The target is a DUF4440 domain-containing protein from Sphingomonadaceae.

Target sequence: MAWLPYAATAALLLTPAPFAWAQVPPPPMPSADTGIAQRLIHAFAAKDADAYAALLADDVQVFEDGRSVAQNKAAWLKTFTPKLLATGVSFKLAPGYASAGRVLFIEYFNSLASWGRTPPADCCWTYDAVAYNVVAGKITVIRRLRGGTFRLDGNGDIAGN

Starting minibinder sequence: MLTPEERLEREYRRLGAELERLIDRLFDKNPDEWSEEDREEFSRLVRELAETGYELYLRRIRR

A model of the two together, with the target as the first chain:
Amino acid sequence: MAWLPYAATAALLLTPAPFAWAQVPPPPMPSADTGIAQRLIHAFAAKDADAYAALLADDVQVFEDGRSVAQNKAAWLKTFTPKLLATGVSFKLAPGYASAGRVLFIEYFNSLASWGRTPPADCCWTYDAVAYNVVAGKITVIRRLRGGTFRLDGNGDIAGN
Amino acid sequence: MLTPEERLEREYRRLGAELERLIDRLFDKNPDEWSEEDREEFSRLVRELAETGYELYLRRIRR
């Protein structure tokens, strides 16, 4: 019962609601994140399709903007592996927030294949929110939610919005 | 006193927590079923996270 006070010790209590009682400590995390976040970052950075595949449950469910696009690992890898392995493709995962059996990333994507041989002069990177549900050390659900794009200037900084 | 990078890291974590809470409410719904307010909040959070995360990445590789 030593844990009971944790609910009362919050300096950054609770959500923006109209009252102060509402601060909830972050959920205790994350036996569900058994190193998955770091392994995903590594697999994307190294273009390691085998390492990526090893993280997925055989029956992983994949959604894009709420639409099912794959109902098992083999189906998903058939469409995703070519993108991961393509030369001239850059994926980057910005580390996100992990809680309650989920790991969240911002996934940055740039590809000459998406733009033909030359990307548009005014477009460089797309970004999506990607949530991974983790059960027993395997990814069971992937939800990719379209975010947007940003442009880069000649120095590689984000150009004005 | 926080350095500029530490301020960005703190802001990134705050935005990530906000987005995670939003996704926890909306995870099982089709985005077409979200309220306009929730879609606007999602778009704002994802954009701010993406820009802040990219800025943090640049600082790391330019050190």
């Amino acid at each position: 019962m030593a844990w009971l006070p944790y609910a009362a010790t919050a300096a950054l209590l609770l959500t923006p609601a109209p009252f102060a009682w509402a601060q909830v400590p972050p959920p205790p995390m994350p036996s569900a994140d058994t190193g998955i976040a770091q392994r995903l970052i590594h697999a994307f950075a190294a273009k390691d399709a085998d390492a990526y595949a090893a993280l997925l449950a055989d029956d992983v469910q994949v959604f894009e903007d709420g639409r099912s696009v794959a109902q098992n690992k083999a189906a998903w890898l058939k469409t995703f592996t070519p993108k991961l392995l393509a030369t001239g493709v850059s994926f980057k995962l910005a580390p996100g927030y992990a809680s309650a059996g989920r790991v969240l990333f911002i996934e940055y994507f740039n590809s000459l294949a998406s733009w033909g041989r030359t990307p548009p002069a005014d477009c460089c990177w797309t970004y999506d929110a990607v949530a991974y549900n983790v059960v027993a050390g395997k990814i069971t659900v992937i939800r990719r939610l379209r975010g947007g794009t940003f442009r880069l200037d000649g120095n590689g900084d984000i150009a004005g919005n | 006193m926080l350095t500029p990078e530490e301020r960005l890291e703190r802001e990134y974590r705050r935005l990530g927590a906000e987005l995670e809470r939003l996704i926890d409410r909306l995870f099982d719904k089709n985005p077409d079923e979200w309220s306009e307010e929730d879609r606007e909040e999602f778009s704002r959070l994802v954009r701010e996270l993406a820009e802040t995360g990219y800025e943090l990445y640049l600082r790391r590789i330019r050190r």

All structures and binding effects here are computed estimates that experiments would have to confirm.

Problem: Binder Gly53, in helix 2, only grazes target Tyr108. What happens to predicted affinity when Gly53Asn is introduced?

Solution: Predicted affinity falls, and the starting design remains the running best. Asn53 lies against Tyr108 and hydrogen bonds to it, so the contacts alone do not explain the loss.

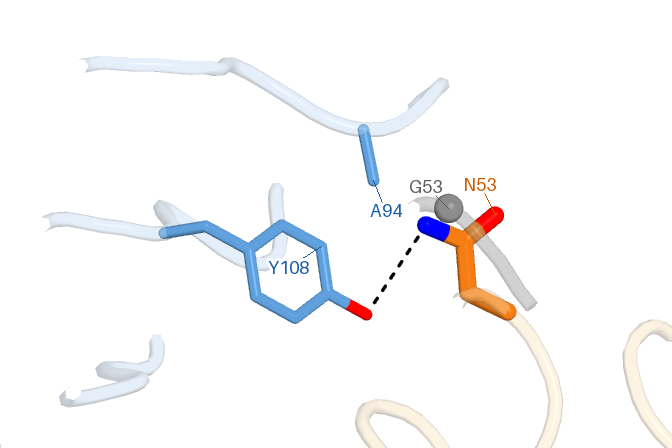
Gly53Asn beside target Ala94 and Tyr108, with the old side chain gray, the new one orange and target residues blue. Each close-up shows one of several predicted models, with close polar atoms joined by dashes; a bond that most other predictions lack is treated as absent in the text.

Problem: Binder Tyr54, in helix 2, rests on target Phe150, Leu152 and Ile158 and hydrogen bonds to the Gly156 backbone. Is Tyr54Ala predicted to bind more strongly, more weakly or the same?

Solution: Far more weakly, and the model finds no reliable placement for the binder. A methyl group probably cannot replace a ring that covers this hydrophobic patch.

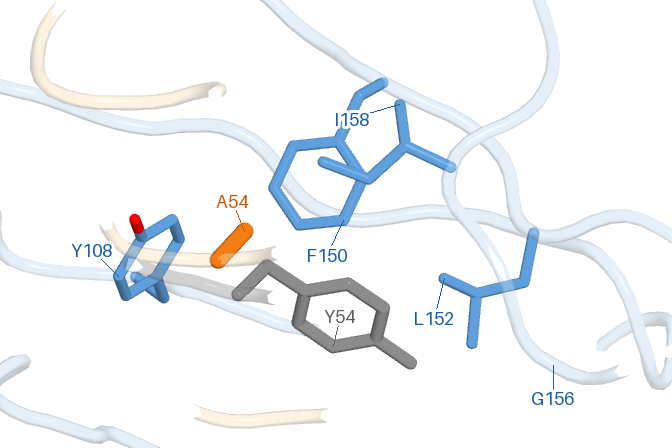
Tyr54Ala with target Phe150, Leu152, Gly156 and Ile158.

Problem: Pro31, in the loop between the binder's helices, sits against target Asp65 and Gly66. Can Pro31Asn out-bind the running best in the prediction?

Solution: No, it falls short. Asn31 hydrogen bonds to Asp65 through both side chain and backbone, but binder Phe27 loses touch with target Arg102 and Asn133. Proline's rigidity may be worth more than the new bonds.

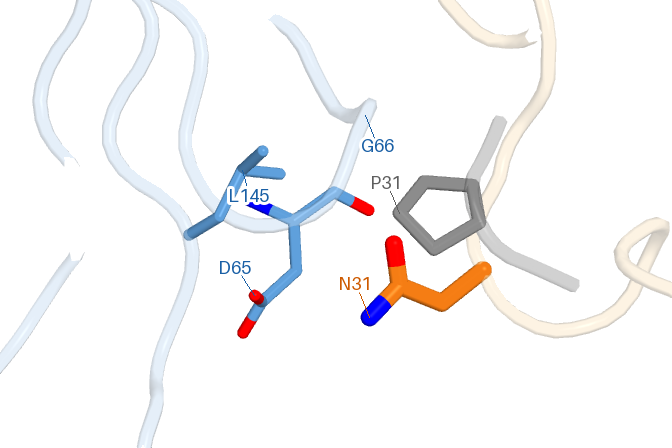
Pro31Asn with target Asp65, Gly66 and Leu145.

Problem: Pro31Ser replaces the same binder proline beside target Asp65 and Gly66. Is it a predicted help, a hindrance or neither?

Solution: A hindrance. Ser31 hardly reaches either residue, which again suggests that the proline ring supplies useful shape and stiffness.

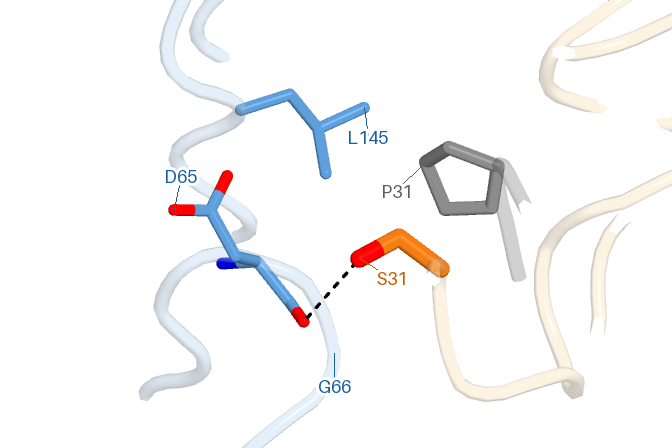
Pro31Ser with target Asp65, Gly66 and Leu145.

Problem: Asn30, in the binder's loop, just brushes target Asp65 and Gly66. What does Asn30Arg do to computed affinity?

Solution: Computed affinity rises, and this step gives a new running best. Arg30 also makes only glancing contact, while the binder shifts and gives up some packing by its Phe27 and Arg47. Attraction to the acidic Asp65 is conceivable, but no salt bridge appears and the cause is unclear.

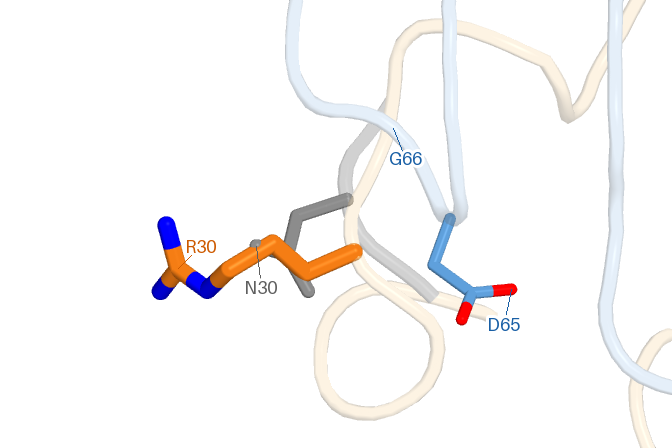
Asn30Arg with target Asp65 and Gly66.

Problem: With Arg30 in place, binder Pro31 leans on target Asp65. Which bin does the prediction give Pro31Arg: stronger binder, weaker binder or no change?

Solution: Much weaker binder. Arg31 forms a salt bridge with Asp65 and a hydrogen bond to the target's Arg146 backbone. However, the binder moves, and its distant Leu58 and Arg62 lose contacts with target Asp157 and Asn155. Every replacement tried for this proline does worse, consistent with a role in shaping the loop.

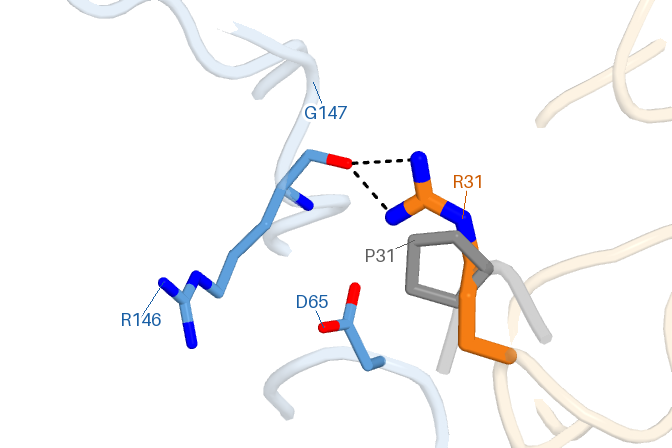
Pro31Arg with target Asp65, Arg146 and Gly147.

Problem: Binder Val46, in helix 2, lies against target Tyr127. Is Val46Leu expected to out-bind the running best?

Solution: No, it is expected to bind less well. Leu46 additionally reaches target Asp128, Ala129 and Gly147, but the binder shifts and its Leu58 leaves target Asp157. The longer side chain may nudge the helix out of its preferred seat.

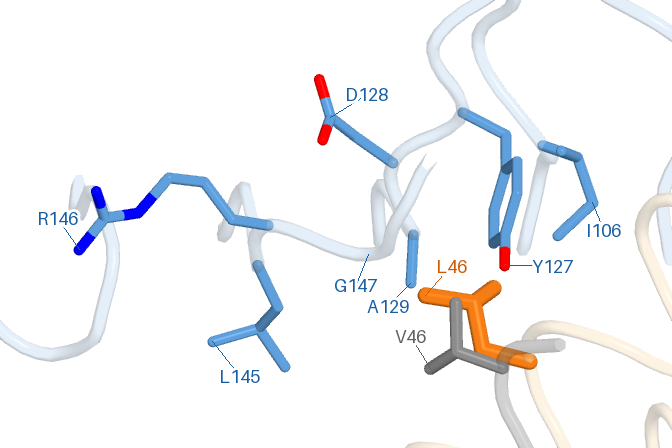
Val46Leu with target Tyr127, Asp128, Ala129 and Gly147.

Problem: Binder Phe42, in helix 2, contacts target Leu145 and Arg146. What is the computed verdict on Phe42Tyr: help, hindrance or neither?

Solution: A help, so Tyr42 joins Arg30 in the running best. The ring keeps its contacts and adds target Ala129, while the residue now hydrogen bonds to the backbone of Leu145 and Arg146. The added hydroxyl probably satisfies exposed backbone groups at little cost in space.

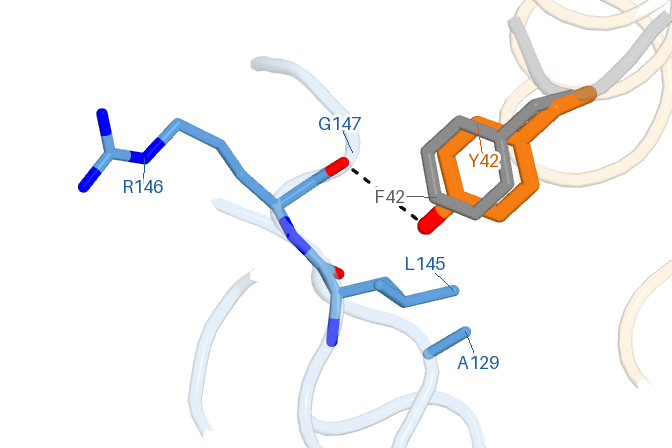
Phe42Tyr with target Ala129, Leu145, Arg146 and Gly147.

Problem: Arg62, near the binder's C-terminus, forms a salt bridge with target Asp157 and a hydrogen bond to the Asn155 backbone. How does predicted affinity respond to Arg62Trp?

Solution: It holds about steady, and the change is not kept. Trp62 settles on target Trp125 and Leu152, and binder Tyr57 and Leu58 pick up contacts. The new packing may offset the lost polar bonds.

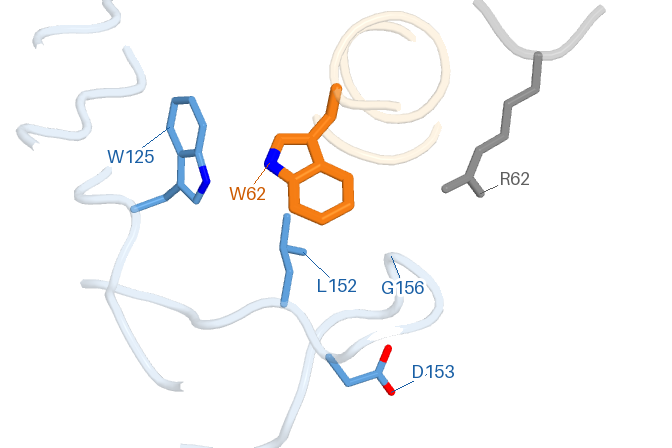
Arg62Trp with target Trp125, Leu152, Asp153 and Gly156.

Problem: Binder Gly53 still has only faint contact with target Tyr108. Does the model sort Gly53Trp as a stronger binder, a weaker binder or no change?

Solution: Weaker binder. Trp53 touches target Pro27, Ala94 and Tyr108, but the backbone of binder Tyr54 loses its hydrogen bond to Tyr108. Since asparagine also does worse, glycine may be what lets the helix lie close here.

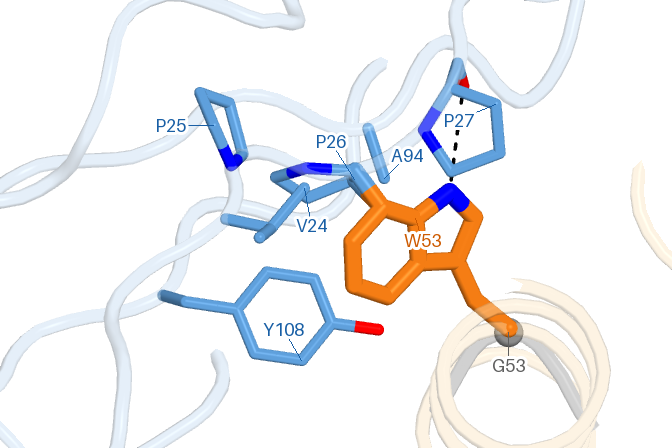
Gly53Trp with target Pro27, Ala94 and Tyr108.

Problem: Binder Glu20, in helix 1, contacts target Tyr97 and forms a salt bridge with target Arg102. Can Glu20Ala beat the running best on predicted binding?

Solution: No, it roughly ties, and Glu20 stays. Ala20 still touches Tyr97. The salt bridge seems dispensable, perhaps because binder Asp24 also pairs with Arg102.

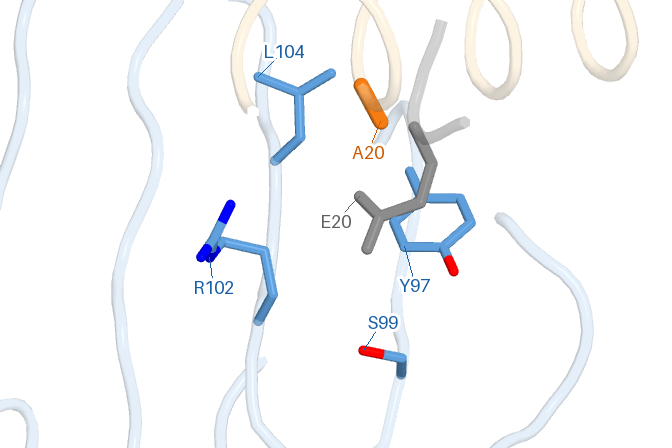
Glu20Ala with target Tyr97, Ser99, Arg102 and Leu104.

Problem: Binder Tyr54 covers target Phe150, Leu152 and Ile158 and hydrogen bonds with target Tyr108 and Gly156. Does Tyr54Lys help modelled binding, hinder it or neither?

Solution: It hinders it greatly. Lys54 leaves the patch to touch target Pro25 and pair with target Asp157, and the whole binder shifts. As with alanine, the likely cost is the loss of the ring's hydrophobic packing, for which a salt bridge is a poor substitute.

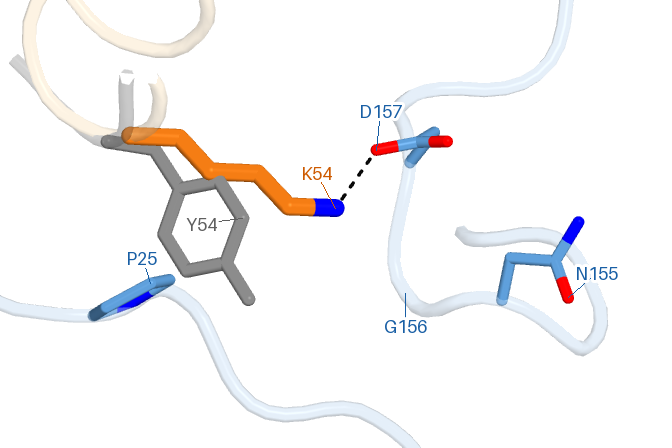
Tyr54Lys with target Pro25, Asn155, Gly156 and Asp157.

Problem: Binder Ala50, in helix 2, nestles against target Tyr108 and Tyr127, and its backbone hydrogen bonds to Tyr108. Where does Ala50Met take predicted affinity?

Solution: Sharply down, with no dependable binding arrangement found. The space between the tyrosines probably has little room beyond a methyl group.

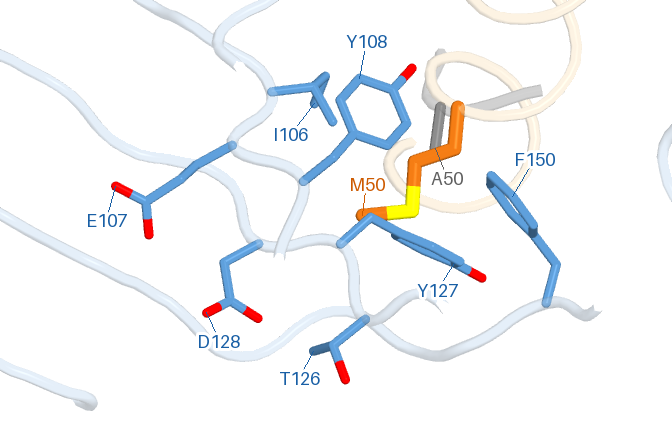
Ala50Met with target Ile106, Tyr108, Tyr127 and Phe150.

Problem: Binder Arg47, in helix 2, lies along target Tyr127. Is Arg47Tyr computed to be a stronger binder, a weaker binder or no change?

Solution: A far weaker binder. Tyr47 finds no lasting contact with the target, and binder Tyr42 loses its packing against target Arg146. Arginine's long, flexible chain may follow the Tyr127 ring in a way that a stiff aromatic group cannot.

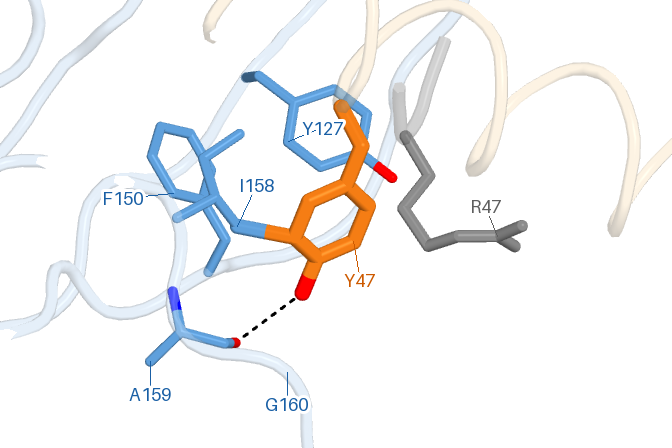
Arg47Tyr with target Tyr127, Phe150 and Ile158.

Problem: Asp28, in the binder's loop, scarcely meets target Arg143. Can Asp28Asn out-bind the running best in the model?

Solution: No, it comes out about level and is set aside. Asn28 merely skims target Gly66 and Arg143, so the charge at this peripheral position appears to matter little.

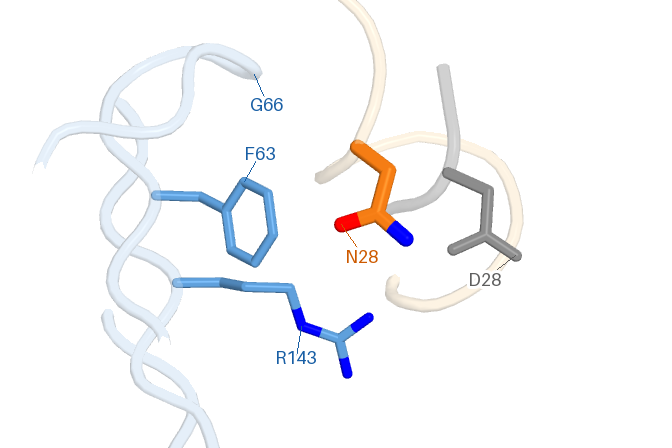
Asp28Asn with target Phe63, Gly66 and Arg143.

Problem: Ala50Tyr replaces the binder alanine tucked against target Tyr108 and Tyr127. Is that a predicted help, a hindrance or neither?

Solution: A hindrance, though a smaller one than methionine. The binder shifts, and Tyr50 reaches target Phe150, Leu152, Ile158 and the Gly156 backbone, the site that binder Tyr54 holds in the running best. Binder Tyr42 loses its hydrogen bond to target Arg146. Neither larger residue seems to fit alanine's space, but tyrosine may recover something by finding another site.

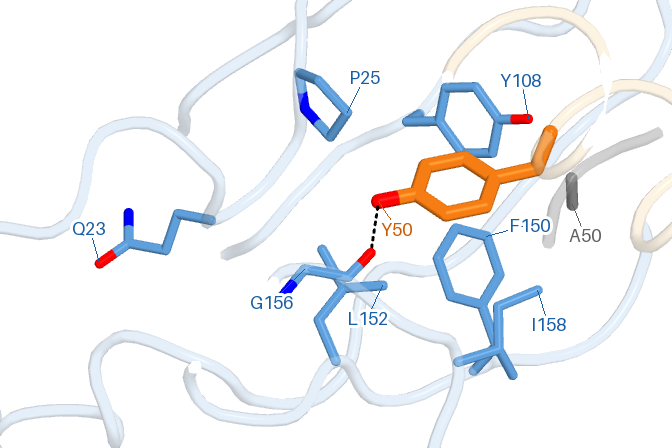
Ala50Tyr with target Tyr108, Phe150, Leu152, Gly156 and Ile158.

The best design overall is Asn30Arg + Phe42Tyr, predicted to bind far better than the starting design and with a confidently modelled interface.

Final sequence: MLTPEERLEREYRRLGAELERLIDRLFDKRPDEWSEEDREEYSRLVRELAETGYELYLRRIRR

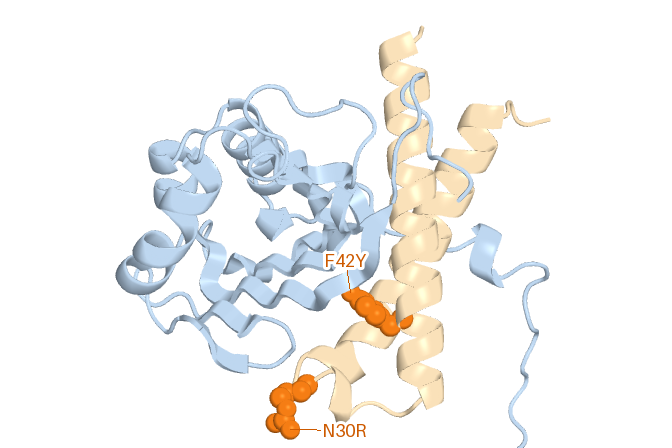
The final complex, with the target pale blue, the binder pale orange and the side chains that differ from the start as orange spheres.

The predictions favor a binder whose second helix lies close against the target's strands. They want tyrosine at binder position 54, covering target Phe150, Leu152 and Ile158, and tyrosine at 42, bonding to the backbone of target Leu145 and Arg146. Around target Tyr108 and Tyr127, they favor compact binder residues, Val46, Ala50 and Gly53, together with the flexible Arg47. In the binder's loop, they favor Pro31 and, for reasons the contacts leave open, Arg30.

Binder positions 20, 28 and 62 each tolerate the replacement tried. Helix 1 also contributes modelled contacts, including Tyr12 with target Pro95 and Leu19 with target Leu104, but no step tests those two. The predictions argue against adding bulk at binder positions 46, 50 and 53, placing a tyrosine at 47, or trading Pro31 or Tyr54 for new polar bonds. On this target, extra contacts often accompany weaker predicted binding, especially when they unseat contacts elsewhere.